Target: nucleotidyltransferase domain-containing protein from Bifidobacterium choloepi.

Target sequence: MPPTAALPAIRNIVAASKPLARQHGVTALYLFGSMAKGTATETSDVDLIYEMDDSRDWRETEAFRADLRAVLHREIDLVRKSYLEIPKTDPYERELQDLFIRSVAKGPLIRILPDDGDAR

Starting nanobody (VHH) sequence: QVQLQESGGGLVQAGGSLRLSCTTSGLTSSIKVLSWFRQAPGEEREFVGAINLRSGRTDYADSVKGRFTISRDNAKNTFYLQMNSLKTEDTAVYYCAASRSGSIYDPSEADYWGQGTQVTVSS

Here is the predicted structure of the unmutated complex.
Amino acid sequence: MPPTAALPAIRNIVAASKPLARQHGVTALYLFGSMAKGTATETSDVDLIYEMDDSRDWRETEAFRADLRAVLHREIDLVRKSYLEIPKTDPYERELQDLFIRSVAKGPLIRILPDDGDAR
Amino acid sequence: QVQLQESGGGLVQAGGSLRLSCTTSGLTSSIKVLSWFRQAPGEEREFVGAINLRSGRTDYADSVKGRFTISRDNAKNTFYLQMNSLKTEDTAVYYCAASRSGSIYDPSEADYWGQGTQVTVSS
């Protein structure tokens, strides 16, 4: 569990991001990083892993980021879920990818979407 | 006073390789992303690839995936774009850019730009 002081910030991120994510065709969304750990400062980014409907391209990702930034008043780091799932072929990129995956795995991962009501 | 300078452009035959460099100075912790864009005559600048400076995470345009690789040499304050299996459609001016936002795809979100380096791929 993150520290008690972090729960209101996490709840705010979850509440704000969920309807925006649905509006942009986001099918999976997870909070990680300092916000999820409860170690965020006033200048910390909001770190999110996302999956988007295959019919959308990068323009939708940037529109989603812009909406999140406007509502949360923080910089938004969006990571495609496929980055964690599809191994890079270049050895340098694979090393960085592996380090990132291990870092995410060691911390909390708060699922925003799908929620328990999105069984369809 | 973030400064970016591209180098390494030139003429290369299709199927060949070229490595571009982006030498940086004055990067602060507020800079989140280093990106490569390219622009052919009469076209808009298009996203080529980017590296997240905190995590090292990379992303690439579909048209260059598997052929282009971004890497970094912290000792030289330099980022590289390794371009393999070049095609005539890769002909463009290549730019490196730095952004304080996490946006990687949108050139209007870039805060700092280099001067560009010409890459010409002949058949």
């Amino acid at each position: 569990m993150p520290p008690t002081a972090a729960l209101p910030a996490i709840r705010n991120i979850v509440a704000a991001s969920k309807p925006l994510a649905r509006q942009h065709g986001v099918t999976a969304l997870y909070l990680f990083g300092s916000m999820a750990k409860g170690t965020a400062t006033e200048t910390s980014d909001v770190d999110l892993i996302y999956e988007m409907d295959d019919s959308r391209d990068w323009r939708e990702t940037e529109a989603f980021r812009a909406d999140l930034r406007a509502v949360l008043h923080r910089e938004i780091d969006l990571v495609r879920k496929s980055y964690l799932e599809i191994p890079k072929t270049d050895p340098y990129e694979r090393e960085l990818q592996d380090l990132f995956i291990r870092s995410v795995a060691k911390g909390p991962l708060i699922r925003i979407l799908p929620d328990d009501g999105d069984a369809r | 006073q973030v400064q970016l300078q591209e180098s390494g452009g030139g003429l290369v035959q299709a199927g060949g390789s070229l490595r571009l460099s982006c030498t940086t100075s004055g990067l602060t912790s507020s800079i989140k992303v280093l990106s490569w864009f390219r622009q052919a005559p009469g076209e808009e600048r298009e996203f080529v690839g980017a590296i997240n400076l905190r995590s090292g995470r990379t992303d690439y345009a579909d048209s260059v995936k598997g052929r282009f690789t971004i890497s970094r040499d912290n000792a030289k304050n330099t980022f590289y774009l390794q371009m393999n299996s070049l095609k005539t459609e890769d002909t463009a001016v290549y730019y490196c850019a730095a952004s304080r936002s996490g946006s990687i795809y949108d050139p209007s979100e870039a805060d700092y730009w280099g001067q560009g380096t010409q890459v010409t791929v002949s058949s």

All structures and binding outcomes here are computer predictions, and none has been measured.

The first candidate, I104Q+Y105V, ranks far worse than the starting nanobody, which remains the working design. In the binder's CDR3, Tyr105 lies against target Trp58, Thr61 and Glu62, while Ile104 only grazes that glutamate. The variant cannot be placed reliably on the target. Losing the aromatic ring is a plausible cause, but the two replacements are not separated.

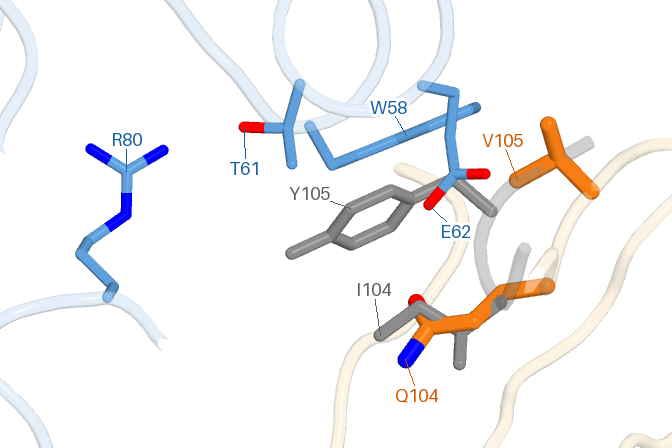
I104Q+Y105V near target Trp58, Thr61 and Glu62, with old side chains gray, new ones orange and target residues blue. Only one of the repeated predictions is pictured each time, with dashes for its possible hydrogen bonds; the discussion ignores those that don't recur across predictions.

With G102A, computed binding goes up, and this becomes the working design. The backbone of CDR3 Gly102 hydrogen-bonds to target Arg65, whereas alanine rests against target Asp77. The added methyl group may fill a small gap or steady the loop.

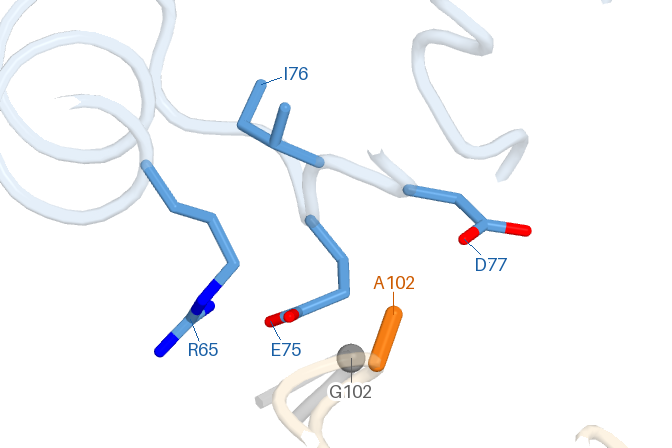
G102A among target Arg65, Glu75, Ile76 and Asp77.

The predicted effect of E109Y is strongly negative. Glu109 in CDR3 forms salt bridges with Arg65 and Arg69 on a target helix, while tyrosine finds no lasting partner. Binder Lys32, Thr58 and Thr69 lose contacts too, suggesting that the charge pairing helps position the whole nanobody.

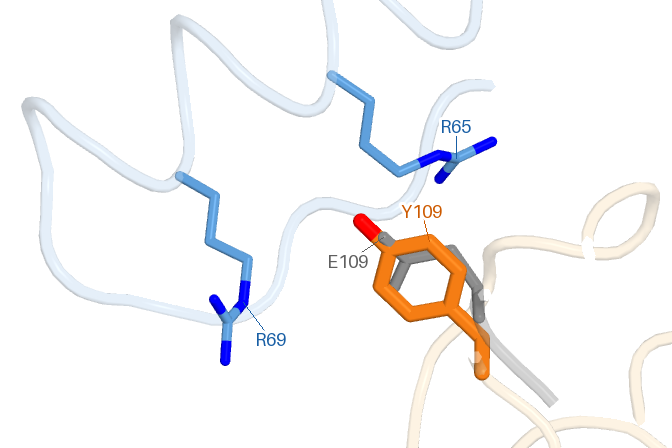
E109Y beside target Arg65 and Arg69.

S55K, in CDR2, ranks worse. Both serine and lysine touch target Phe100, and lysine adds a hydrogen bond to the target's Ser103. That bond may not repay the cost of bringing a charge next to a hydrophobic surface.

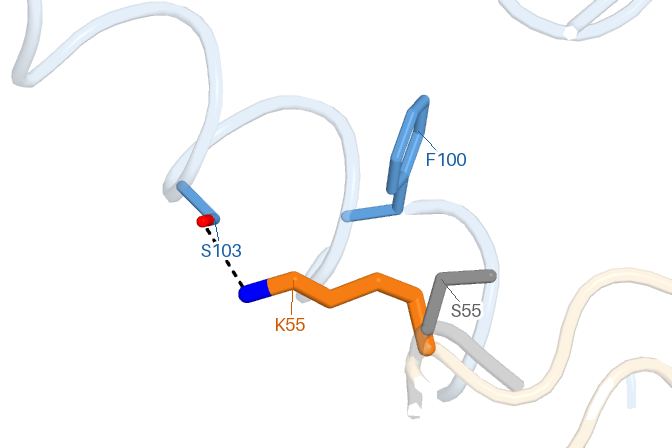
S55K with the target's Phe100 and Ser103.

The calculation strongly disfavors S103K+Y105W. In the working design, binder Ser103 hydrogen-bonds to target Glu62 and touches Arg65, and binder Tyr105 supplements its helix contacts with a hydrogen bond to target Arg80. No dependable binding arrangement emerges for the variant. Lysine could be repelled by Arg65, or tryptophan could be too bulky.

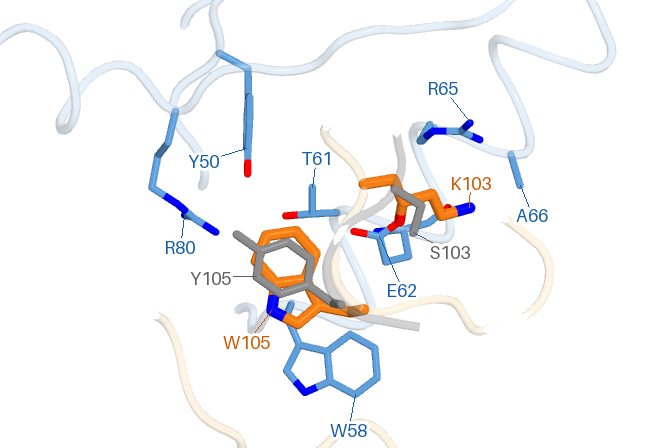
S103K+Y105W near target Trp58, Glu62, Arg65 and Arg80.

K32R is expected to enhance affinity and is carried forward. In CDR1, arginine keeps the lysine's salt bridge to target Asp45 and its contact with Glu75. Its broader charged group may meet the aspartate more favorably. However, binder Arg54 loses salt bridges to target Asp47 and Asp77, so the contacts alone do not explain the gain.

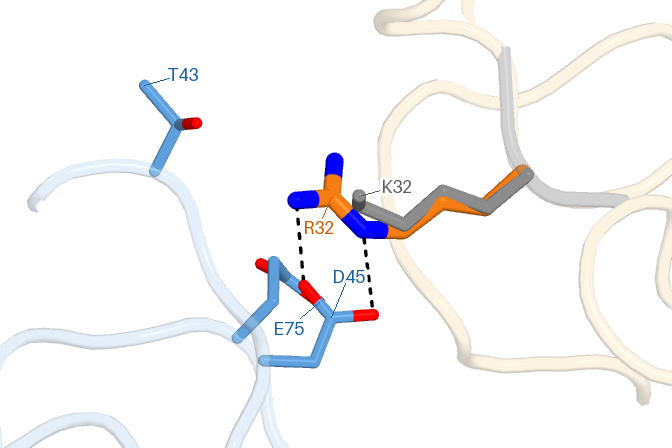
K32R beside target Thr43, Asp45 and Glu75.

Computed binding goes down with S55I. Isoleucine meets target Phe100 just as serine does and gains no new partner. Extra hydrophobic bulk appears insufficient in this setting, though the contacts give no clear reason for the decline.

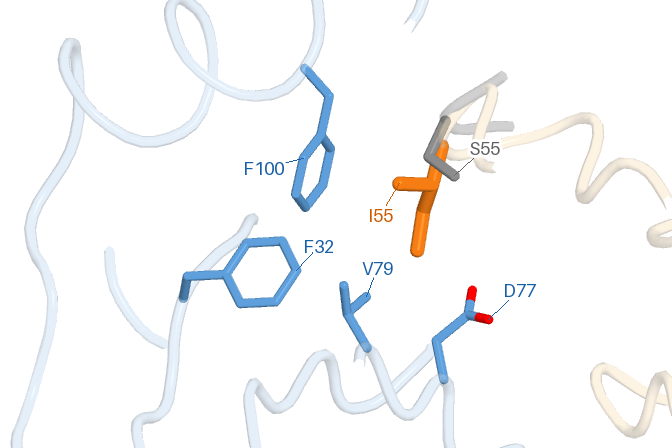
S55I near target Phe32, Asp77, Val79 and Phe100.

N52M+E109K ranks far worse. It removes both the hydrogen bond from CDR2 Asn52 to target Asp77 and the binder glutamate that pairs with target Arg65 and Arg69. The variant's placement is uncertain. Lysine would probably repel those arginines, although the methionine may also contribute.

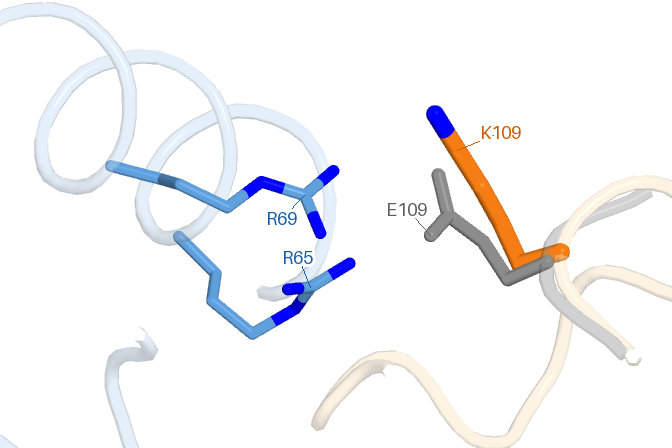
E109K, overlaid on the working design's pose, beside target Arg65 and Arg69.

For I104R, the predicted effect is negative. Where isoleucine only brushes target Glu62, arginine makes a salt bridge to target Asp77 and a hydrogen bond to the Leu78 backbone. Meanwhile, binder Arg57 loses its own bond to that backbone, and the backbone of binder Thr58 lets go of target Lys88. The new arginine seems to compete for a site that CDR2 already occupies.

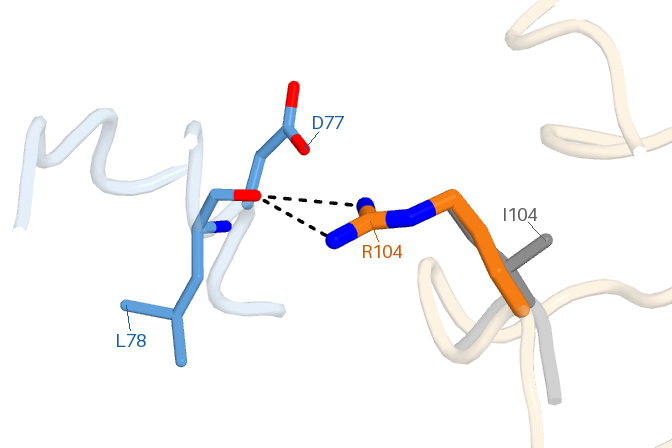
I104R with target Asp77 and Leu78.

T58S+Y105F is expected to reduce affinity sharply. In CDR2, serine keeps the backbone bond to target Lys88 and the hydrogen bond to Glu93, but lacks threonine's other bond to Lys88 and its packing against Glu93. Phenylalanine, like tyrosine, contacts target Trp58 and Glu62. Binder Asn52 and Arg57 also lose their hydrogen bonds to target Asp77 and Leu78, respectively. These conservative replacements may together shift the fit, and neither can be blamed alone.

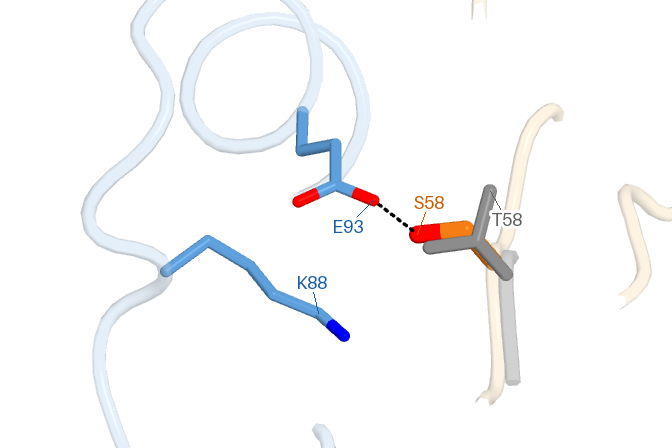
T58S beside target Lys88 and Glu93.

G56R leaves computed binding about the same and is not adopted. Gly56 in CDR2 sits at the edge of contact with target Tyr83 and Leu96. Arginine leans on Leu96, but binder Arg57 loses its bond to the target's Leu78 backbone, so gain and loss may cancel.

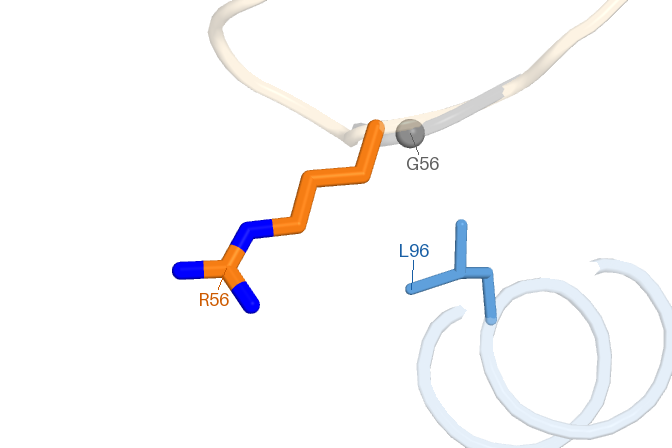
G56R next to target Leu96.

N52D is heavily disfavored by the calculation. Binder Asn52 hydrogen-bonds to target Asp77, and with aspartate there the model finds no convincing complex. The shape hardly changes, so the likely problem is that a hydrogen-bond donor becomes a negative charge facing another.

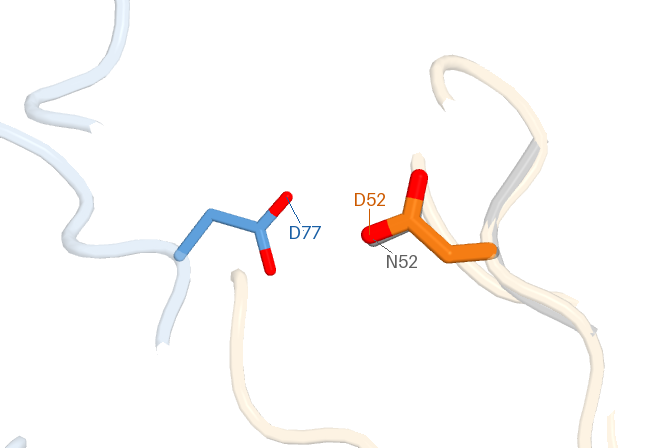
N52D, overlaid on the working design's pose, near target Asp77.

Computed binding falls steeply with R57L+A102Q. Binder Arg57 forms a salt bridge with target Asp77, bonds to the Leu78 backbone and lies against Val79, Tyr83 and Phe100. Leucine retains only the Val79 and Tyr83 contacts. Glutamine keeps alanine's contact with target Asp77 and its backbone bond to Glu75, adding a hydrogen bond to Asp45 and contact with Ile76. The cost could come from the lost arginine interactions, crowding at binder position 102, or both.

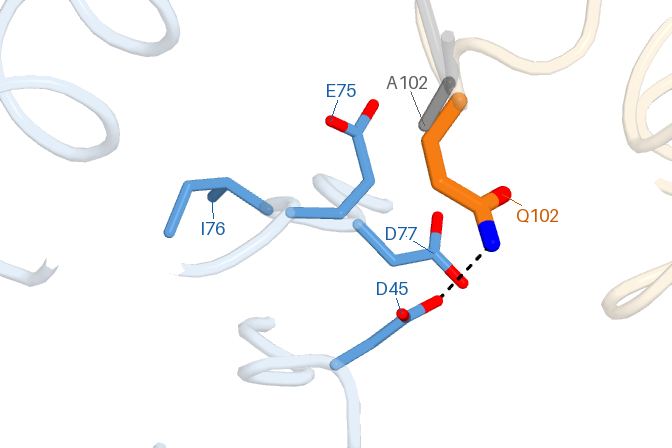
A102Q among target Asp45, Glu75, Ile76 and Asp77.

The candidate S55F+R57L ranks about level with the working design, which stays unchanged. Leucine again gives up arginine's polar bonds, this time keeping target Val79, Tyr83 and Phe100. Phenylalanine reaches beyond serine's Phe100 contact to target Phe32, Asp47, Asp77 and Val79. Binder Arg54 also regains its salt bridges to target Asp47 and Asp77. These additions may compensate for the missing arginine.

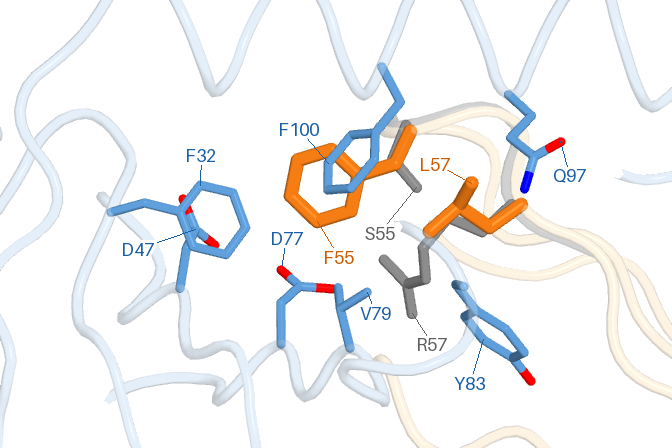
S55F+R57L near target Phe32, Asp77, Val79, Tyr83 and Phe100.

S55I+R57F has a positive predicted effect, and both replacements enter the working design. Isoleucine touches target Asp77 as well as Phe100, and phenylalanine sits against Val79 and Tyr83 without arginine's polar bonds. Binder Ile51 gains contact with target Tyr92 and Leu96, while binder Thr58 loses its bonds to target Lys88. Since S55I alone ranks worse, its effect may depend on its neighbor, or phenylalanine may supply the gain. R57F is not tested alone.

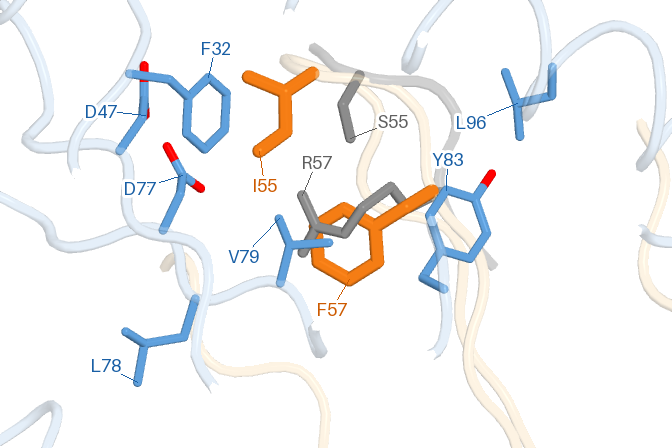
S55I+R57F near target Asp77, Val79, Tyr83 and Leu96.

T58I+A102Q ranks worse. Isoleucine trades threonine's hydrogen bond to target Glu93 for packing against Tyr92 and Glu93. Glutamine stays against target Asp77 and reaches Arg65, but the backbone bond to Glu75 disappears. CDR2 also seems to shift: binder Ile55 and Phe57 gain backbone bonds to target Tyr83, while binder Ile51 leaves target Tyr92 and Leu96. The losses apparently outweigh the gains, with each replacement's share unknown.

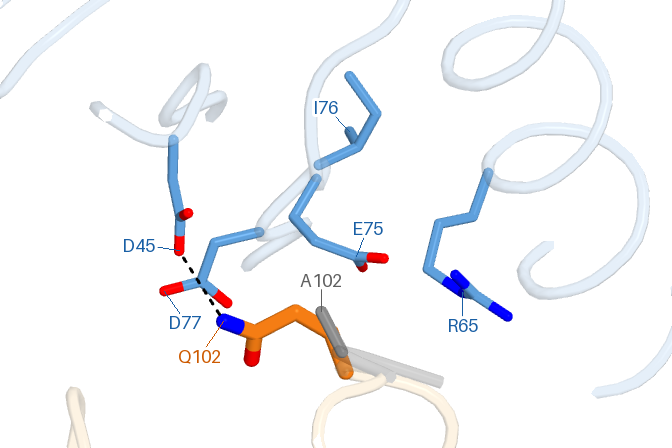
A102Q with target Arg65, Glu75 and Asp77.

S103N is expected to reduce affinity greatly. Asparagine preserves serine's hydrogen bond to target Glu62 and presses against that residue. Nearby, however, binder Tyr105 loses target Thr61, binder Asp106 loses target Glu62, and binder Glu109 loses its salt bridge to target Arg65. Even modest extra bulk may push CDR3 away from the helix.

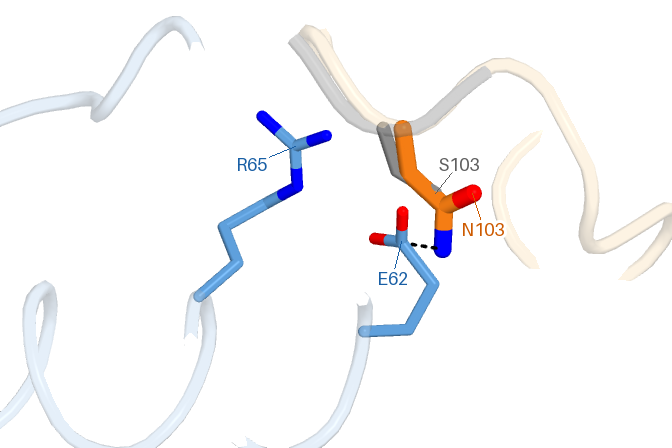
S103N beside target Glu62 and Arg65.

With S103E, the predicted effect is strongly negative. Glutamate touches target Glu62 and Arg65, but puts a negative charge close to Glu62 where serine offers a hydrogen bond. Binder Asp106 and Glu109 lose the same contacts as with asparagine, and binder Ala102 parts from target Asp77. Repulsion probably adds to a problem of size.

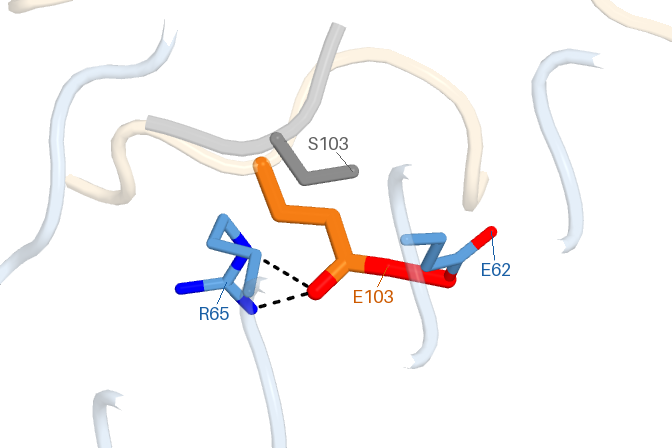
S103E beside target Glu62 and Arg65.

The best design overall carries K32R+S55I+R57F+G102A. It ranks far better than the start, and its interface is predicted with confidence.

Final sequence: QVQLQESGGGLVQAGGSLRLSCTTSGLTSSIRVLSWFRQAPGEEREFVGAINLRIGFTDYADSVKGRFTISRDNAKNTFYLQMNSLKTEDTAVYYCAASRSASIYDPSEADYWGQGTQVTVSS

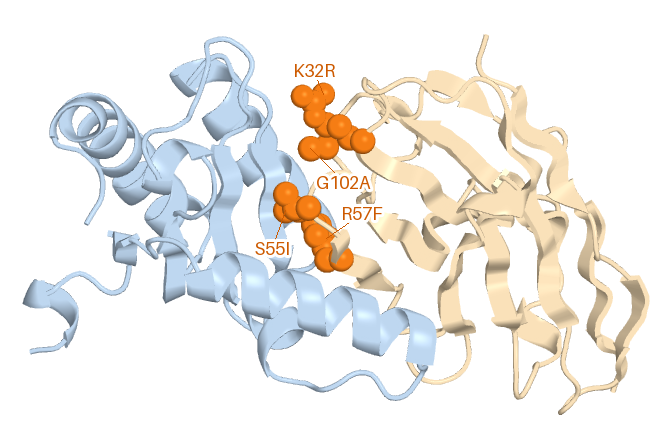
The whole final complex, with the target pale blue, the binder pale orange and side chains that differ from the start as orange spheres.

The predictions favor a binder that meets the target's acidic patch of Asp45, Asp47 and Asp77 with positive charges and hydrogen-bond donors. In the final model, binder Arg32, Arg54 and Asn52 supply these. Next to that patch, target Val79, Tyr83 and Phe100 suit the binder's hydrophobic pair Ile55 and Phe57, favored as a combination. Binder Ile51 covers target Tyr92 and Leu96, and binder Thr58 and Tyr60 hydrogen-bond to target Glu93.

In CDR3, the calculation favors small residues, alanine at 102 and serine at 103. It also supports keeping Tyr105 against the target helix around Trp58, and Glu109 opposite target Arg65 and Arg69. The binder changes it disfavors include a negative charge at 52, larger side chains at 103, loss of the acid at 109, arginine at 104 alongside Arg57, and lysine or isoleucine at 55 as a lone replacement. New local contacts often bring no predicted benefit when established ones are lost elsewhere.